The target is a helix-turn-helix protein from Micromonospora, possibly one domain of a larger chain.

Target sequence: MTQPATLTEVVLGEIRAEMGRQKMTGRAVAEAMGVTHVYVSRRLSGTVPLTLADLDRIAVALSVPVTDLFPRQMASAA

Starting nanobody (VHH), numbered sequentially along the chain: QVQLVESGGGLVQAGGSLRLSCAASGSISSNYVMGWYRQAPGKQRELVATILSDGDTDYADSVKGRFTISRDNAKNTVYLQMNSLKPEDTAVYYCRHRQVVNSRSYDYWGQGTQVTVSS

Here is the predicted structure of the unmutated complex.
């Protein structure tokens, strides 16, 4: 009984996947963003929802276009 | 370009309070992180507090409950209210402004202001 992922959950998954590809820790992302490690941890866990400003800052920290952090395909209602 | 000017440092007795200011001028993005860092002699620079353009704040564990970061948008100025000061808080305090413009980040630092807490 699997519920569909929300956009936020998919974006968080893409962020984690990109971090894994680059072998970048949450601490390294925090340093690149100029924030605390706790700040990043709360967003990556979903405890605090991401804002679009957060996403822009994370994309820059990971050196990828922000579009790489969105789902490649989203199913639409047929 | 962004320029930062810190002020408000000085000598204060333990248990006392100081308020640091960081006035920002120039081309300020709507997407930034401002923070206070400190560096004591012989120690690594450490992040003390952050405030983001959306208003979110965070603090190092060593200062939670004693320090408060805030921003006056009309003056483009970030403040660090430091209460219950301890000799361990003695350091040079630096303001940092990091902003995103056109998918690039730009990083600016102030010159630093000395805070000395005597017993």
């Amino acid at each position: 009984m699997t519920q569909p992922a929300t956009l936020t959950e998919v974006v968080l998954g893409e962020i984690r996947a990109e971090m894994g590809r680059q072998k970048m820790t949450g601490r390294a992302v925090a340093e690149a963003m100029g924030v605390t490690h706790v700040y990043v941890s709360r967003r990556l866990s979903g405890t605090v929802p991401l804002t679009l400003a957060d996403l822009d800052r994370i994309a820059v920290a990971l050196s990828v276009p922000v579009t790489d952090l969105f789902p490649r395909q989203m199913a639409s209602a047929a | 370009q962004v320029q930062l000017v810190e002020s408000g440092g000085g000598l204060v007795q333990a248990g006392g309070s100081l308020r640091l200011s960081c006035a920002a001028s120039g081309s300020i993005s709507s997407n930034y992180v401002m923070g206070w860092y400190r560096q004591a002699p012989g120690k690594q620079r450490e992040l003390v507090a952050t405030i983001l353009s959306d208003g979110d704040t965070d603090y190092a564990d060593s200062v939670k409950g004693r320090f408060t970061i805030s921003r006056d948008n009309a003056k483009n100025t970030v403040y660090l209210q430091m209460n219950s000061l301890k000799p361990e808080d003695t350091a040079v305090y630096y303001c940092r402004h990091r902003q995103v413009v056109n998918s690039r980040s730009y990083d600016y630092w102030g010159q630093g202001t000395q805070v000395t807490v005597s017993s």

All structures and binding effects described here came from computational prediction, and none was measured at the bench.

## Round 1: Arg104→Lys

Arg104, in the binder's CDR3, only grazed the target's Val60. In the presence of Arg104→Lys, predicted binding appeared essentially unaffected, so the parent sequence (the best design so far) stayed as it was. Lysine grazed Val60 too. Swapping one long, positive side chain for another probably mattered little at the edge of the interface.

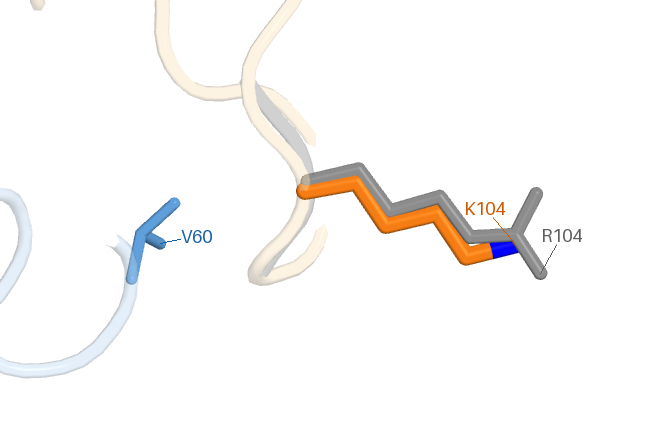
Arg104→Lys beside the target's Val60, with the old side chain in gray, the new one in orange and target residues in blue. Dashes in these pictures mark polar contacts in a single prediction; the discussion ignores those that don't recur across predictions.

## Round 2: Ser105→Ala

The neighboring CDR3 residue, Ser105, also made only faint contact with the target's Val60. For this binder, Ser105→Ala was predicted to help binding, and it entered the parent sequence.

Alanine sat snugly against Val60, whose hydrocarbon side chain likely suited a methyl group better than a hydroxyl. Elsewhere, binder Thr50 gained a hydrogen bond to the backbone of target Gly34, and binder Arg98 settled against target Ala32.

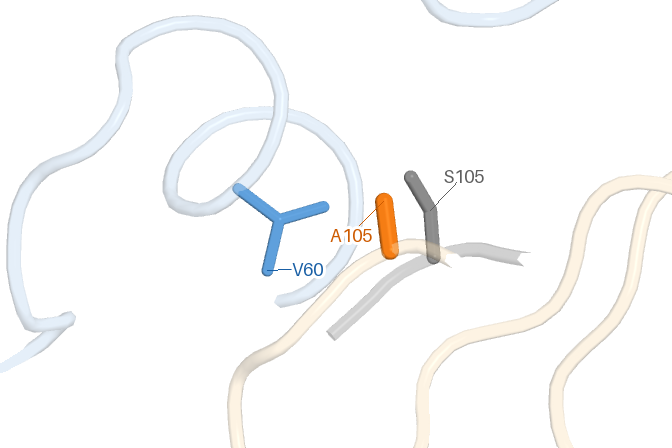
Ser105→Ala with the target's Val60.

## Round 3: Leu52→Trp

Leu52, in CDR2, lay against the target's Val35, Tyr39 and Arg57. Our calculations indicated that Leu52→Trp strongly disfavored complex formation, and it was dropped. The variant could not be placed reliably on the target, so its contacts were unknown. Plausibly, the rigid indole ring was too large for the space leucine filled.

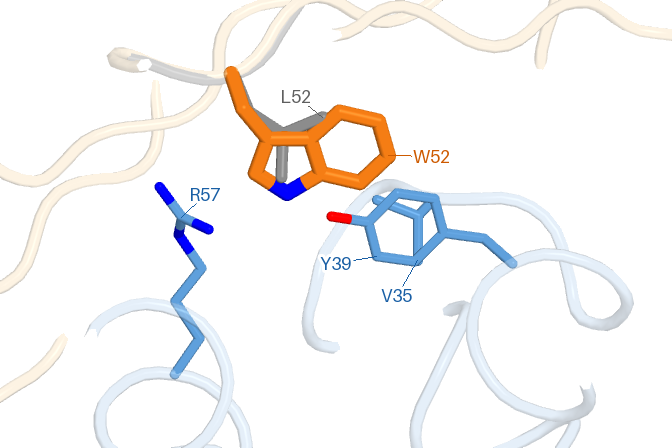
Leu52→Trp laid onto the earlier design's pose, with the target's Val35, Tyr39 and Arg57.

## Round 4: Asp56→Thr

The binder's Asp56, in CDR2, formed a salt bridge with the target's Arg43. When we put Asp56→Thr into the binder, predicted affinity rose, and the parent sequence now carried both Ala105 and Thr56.

Threonine gave up the salt bridge and merely brushed target Tyr39 and Arg43. However, the binder's Asp54 no longer sat close to the target's own Asp54. Relief of that repulsion may have outweighed the lost ion pair, since salt bridges near solvent often contribute little.

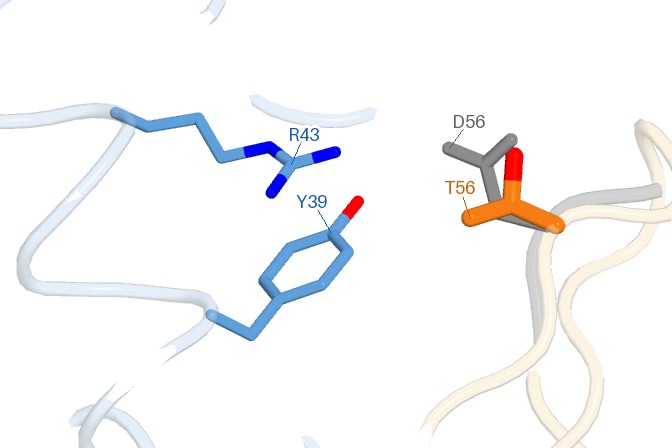
Asp56→Thr with the target's Tyr39 and Arg43.

## Round 5: Tyr32→Asn

Tyr32, in CDR1, hydrogen-bonded through its backbone to the target's Arg57. For the Tyr32→Asn variant, the modelled interface bound worse, and tyrosine was retained.

Asn32 was left with only a glancing contact to Arg57. Binder Val33 also came away from target Gly34, and binder Leu52 from target Val35. Asparagine has the same backbone atoms to offer, so the aromatic ring may have been holding CDR1 in shape.

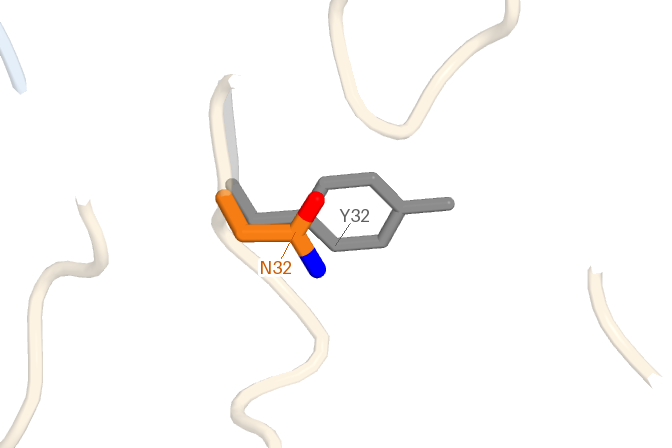
Tyr32→Asn, with no target residue close enough to be drawn.

## Round 6: Arg96→Tyr

Arg96, at the base of CDR3, hydrogen-bonded to the backbone of target Glu31 and Ala32. The binder with Arg96→Tyr was expected to bind far less avidly than the parent sequence, and it was set aside.

Tyrosine lost those bonds and hardly reached target Gly34. Binder Val33 lost its contact with Gly34, while binder Thr50 and Leu52 lost theirs with target Val35. Glu31 and Ala32 lie near the C-terminal end of a helix, where free carbonyls welcome a positively charged donor. Arginine probably capped that end in a way tyrosine could not.

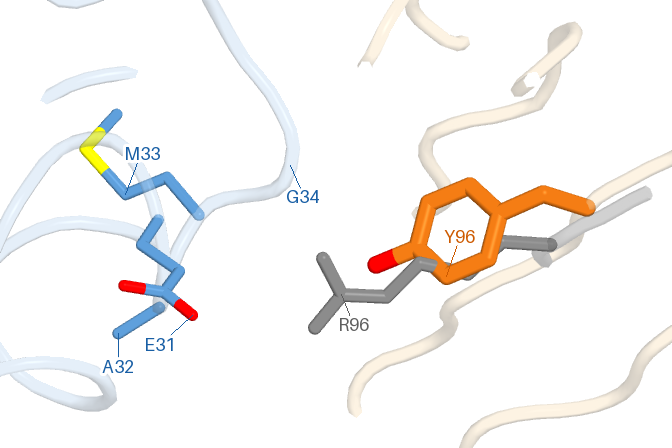
Arg96→Tyr with the target's Glu31, Ala32, Met33 and Gly34.

## Round 7: Leu52→Trp

This substitution was tried again, now with Thr56 in the parent sequence and Leu52 still resting on target Val35, Tyr39 and Arg57. In the presence of Leu52→Trp, predicted binding appeared sharply diminished, and leucine stayed. Once more, no trustworthy binding arrangement emerged. The nearby change at position 56 had apparently done nothing to accommodate the larger ring.

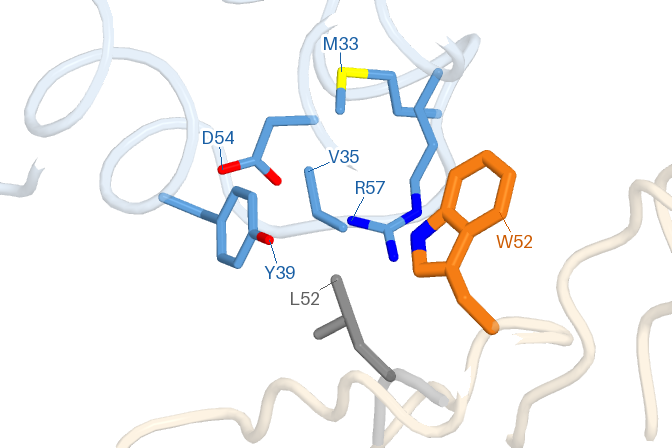
Leu52→Trp with the target's Met33, Val35, Tyr39, Asp54 and Arg57.

## Round 8: Asp58→Ile

Asp58, in CDR2, hydrogen-bonded to both the backbone and the side chain of target Thr36, and it leaned on Thr36 and Tyr39. For this binder, Asp58→Ile was predicted to hinder binding severely and was not kept.

Isoleucine made close contact with target Val35, Thr36 and Tyr39, but its side chain cannot hydrogen-bond. Binder Thr50 and Leu52 also slipped off Val35. Nonpolar contact seemed a poor replacement for a carboxylate matched to the donors of Thr36.

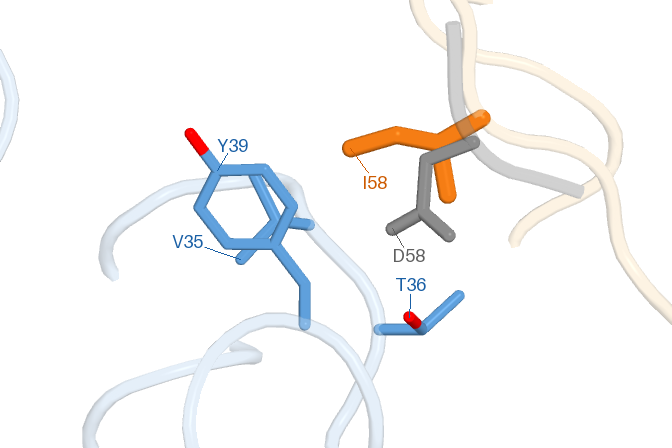
Asp58→Ile with the target's Val35, Thr36 and Tyr39.

## Round 9: Asp58→Ser

Here the same aspartate, bonded to target Thr36 and touching Tyr39, was replaced by a small polar residue. Our calculations indicated that Asp58→Ser strongly disfavored complex formation, so Asp58 remained.

Serine still touched Thr36 and bonded to its side chain, but lost the backbone bond and the Tyr39 contact. Binder Thr50 and Arg96 lost their bonds to the backbone of target Gly34 and Ala32, respectively. New contacts from binder Val33 to target Val35 and binder Thr56 to target Tyr39 did not compensate. Polarity alone looked insufficient, and aspartate's reach and charge probably both mattered.

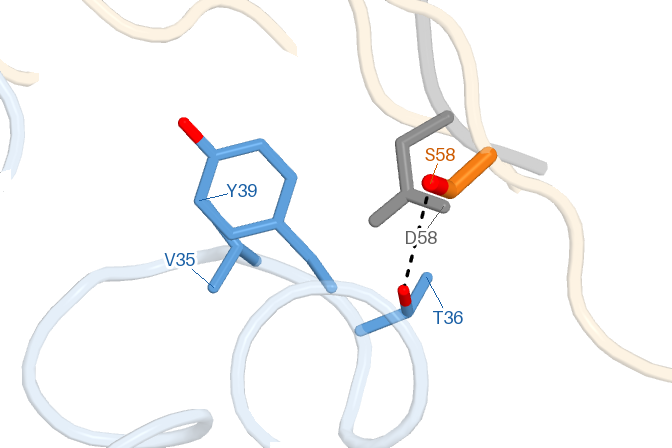
Asp58→Ser with the target's Val35, Thr36 and Tyr39.

## Round 10: Tyr59→Phe

Tyr59, in CDR2, had only marginal contact with the target's Thr36. When we put Tyr59→Phe into the binder, predicted affinity held about steady, and the parent sequence was unchanged. Phenylalanine was equally peripheral, although binder Asn31 picked up a contact with target Ala53. The tyrosine hydroxyl seemed to contribute little.

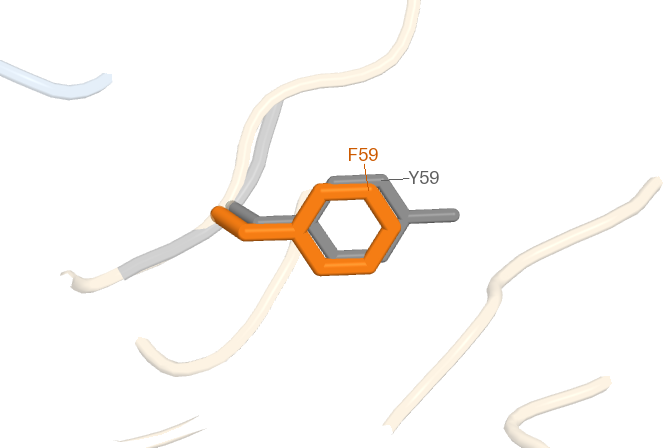
Tyr59→Phe, with no target residue near enough to be shown.

## Round 11: Arg98→Leu

Arg98, in CDR3, hydrogen-bonded to the backbone of target Ala32 and lay along Ala32 and Met33. For the Arg98→Leu variant, the computed interface bound worse, and arginine was kept.

Leucine held on to Met33 but lost both the bond and the close fit to Ala32. Binder Arg96 also lost its bond to Ala32, which suggested that the two arginines worked together at this helix end.

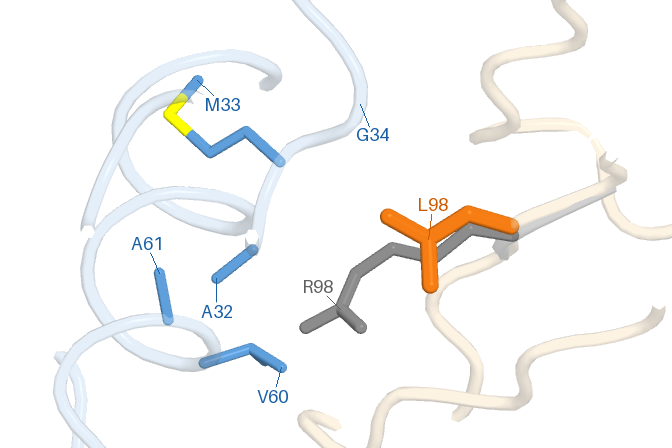
Arg98→Leu with the target's Ala32, Met33, Gly34, Val60 and Ala61.

## Round 12: Arg98→Lys

This substitution preserved the positive charge of the arginine that engaged target Ala32 and Met33. The binder with Arg98→Lys was expected to bind much less avidly than the parent sequence, and it was discarded.

Lysine kept the backbone bond to Ala32 and the Met33 contact, but no longer lay against Ala32. Binder Thr50 lost its hold on target Gly34 and Val35, and binder Val33 shifted from Gly34 to Val35. Binder Asn31 and Thr56 gained contacts with target Ala53 and Tyr39, respectively. Charge and a hydrogen bond were apparently not enough, so the flat guanidinium shape may have mattered. The contacts did not clearly explain why lysine fared worse than leucine.

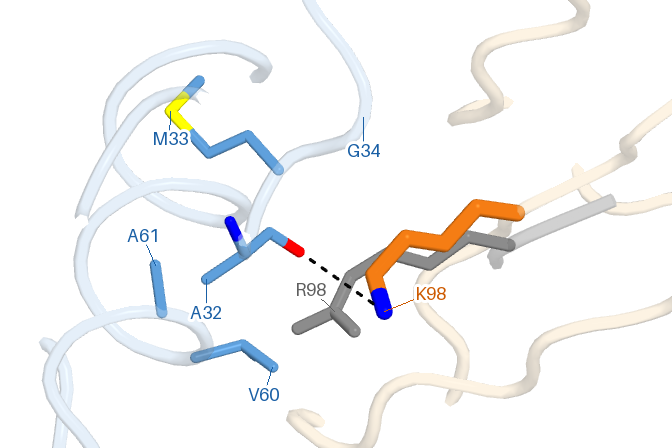
Arg98→Lys with the target's Ala32, Met33, Gly34, Val60 and Ala61.

## Round 13: Thr50→Met

Thr50, in CDR2, hydrogen-bonded to the backbone of target Gly34 and nestled against Val35. In the presence of Thr50→Met, predicted binding appeared largely unaffected, and the parent sequence kept threonine.

Methionine lost the Gly34 bond but spread across target Val35, Thr36 and Tyr39. Among other shifts, binder Leu52 left Val35, binder Val33 moved onto it, and binder Asp58 lost its bond to the Thr36 backbone. The flexible side chain's broader contact probably offset these losses.

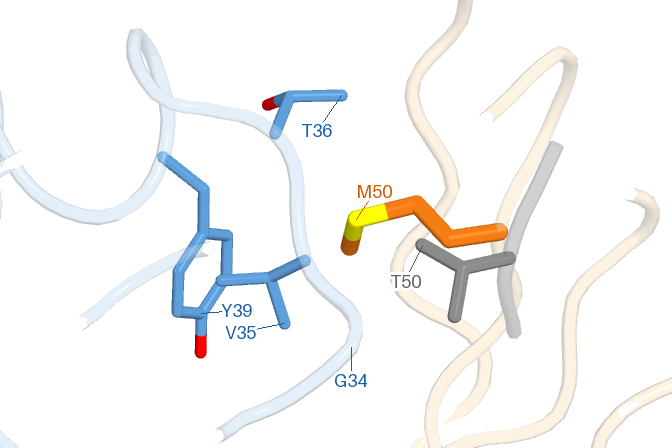
Thr50→Met with the target's Gly34, Val35, Thr36 and Tyr39.

## Round 14: Thr50→His

Next, an imidazole ring replaced the same threonine beside target Gly34 and Val35. For this binder, Thr50→His was predicted to hinder binding, and it was not adopted.

Histidine contacted target Val35, Thr36 and Tyr39 and bonded to the Thr36 backbone instead of Gly34. Binder Asp58 gained a salt bridge with target Arg42, but binder Lys64 came near that same positive charge. Binder Tyr32 lost its bond to target Arg57, and Val33 and Leu52 shifted as they had with methionine. The rigid ring may have been harder to accommodate than a flexible chain.

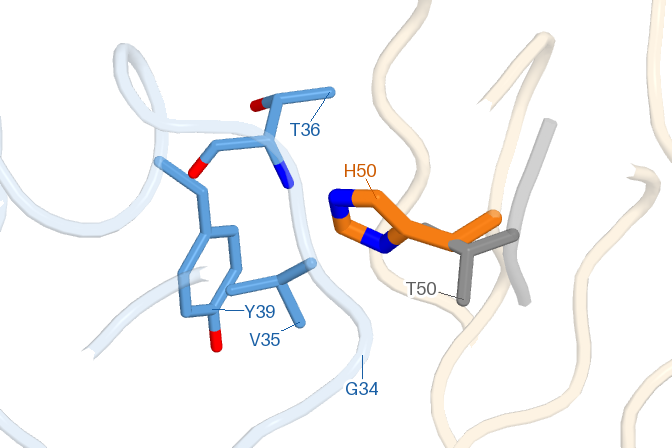
Thr50→His with the target's Gly34, Val35, Thr36 and Tyr39.

## Round 15: Arg98→Ile

Arg98, still bonded to target Ala32 and lying along Met33, was exchanged for a β-branched residue. Our calculations indicated that Arg98→Ile disfavored complex formation, leaving the parent sequence intact. Isoleucine only skimmed target Ala32, Met33 and Gly34, and binder Arg96 again lost its Ala32 bond. The side chain likely lacked the reach and shape to fit the helix end.

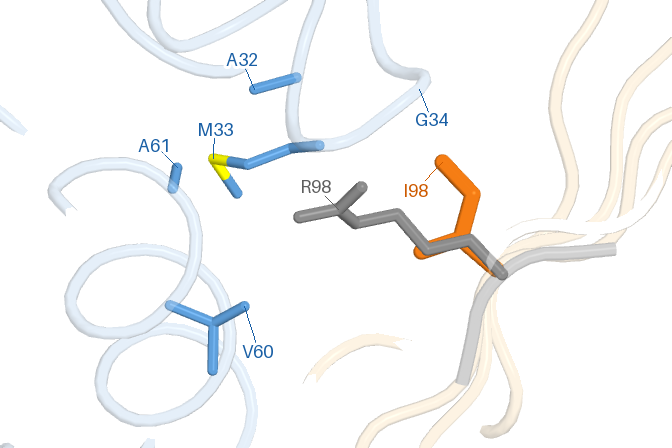
Arg98→Ile with the target's Ala32, Met33, Gly34, Val60 and Ala61.

## Round 16: Arg98→Val

Valine offered a still shorter side chain where arginine had met target Ala32 and Met33. When we put Arg98→Val into the binder, predicted affinity fell, and the substitution was not carried forward.

Valine made only light contact with target Ala32, Met33 and Gly34. Binder Thr50 let go of Gly34 and Val35, binder Val33 moved from Gly34 to Val35, and binder Asn31 reached target Ala53. Every replacement at position 98 had lost close contact with Ala32, suggesting that arginine's particular fit there mattered.

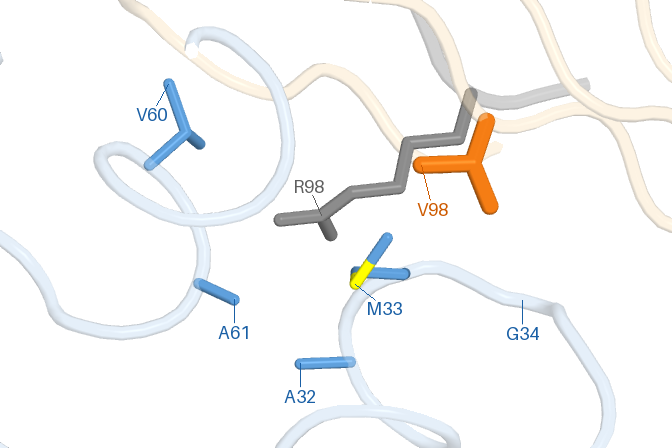
Arg98→Val with the target's Ala32, Met33, Gly34, Val60 and Ala61.

## What the predictions favor

The best design was the round 4 parent sequence, carrying Ser105→Ala and Asp56→Thr. It was predicted to bind far better than the starting nanobody, although confidence in its modelled interface was only moderate.

Final sequence: QVQLVESGGGLVQAGGSLRLSCAASGSISSNYVMGWYRQAPGKQRELVATILSDGTTDYADSVKGRFTISRDNAKNTVYLQMNSLKPEDTAVYYCRHRQVVNSRAYDYWGQGTQVTVSS

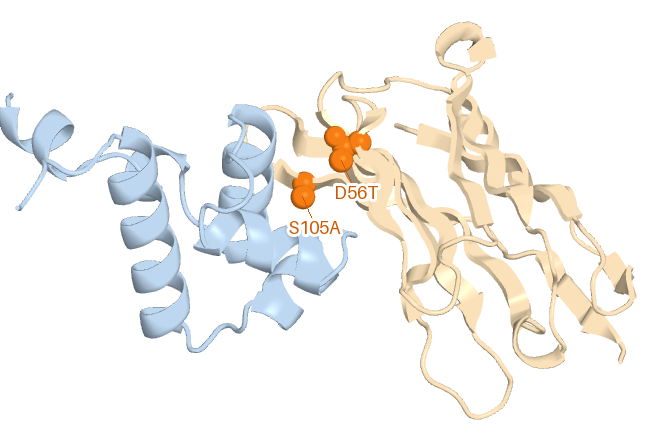
The final complex, with the target in pale blue, the binder in pale orange and the side chains that differ from the start as orange spheres.

The predictions favored arginines at binder positions 96 and 98, against the helix end at target Glu31 to Met33. Along the following loop, they favored aspartate at binder position 58, facing target Thr36, and leucine at 52, among target Val35, Tyr39 and Arg57. Binder position 50 accepted threonine or methionine.

Target Arg57 was engaged by binder Asn31, Val33, Ser53, Val100 and the Tyr32 backbone. Of these, only Tyr32 was varied, and its ring was preferred over asparagine. Beside target Val60, a small nonpolar residue suited binder position 105, while neutral threonine outperformed aspartate at binder position 56. The peripheral positions 59 and 104 tolerated conservative swaps.

The models argued against tryptophan at 52, histidine at 50, and giving up Asp58 or either helix-capping arginine, even for lysine at 98.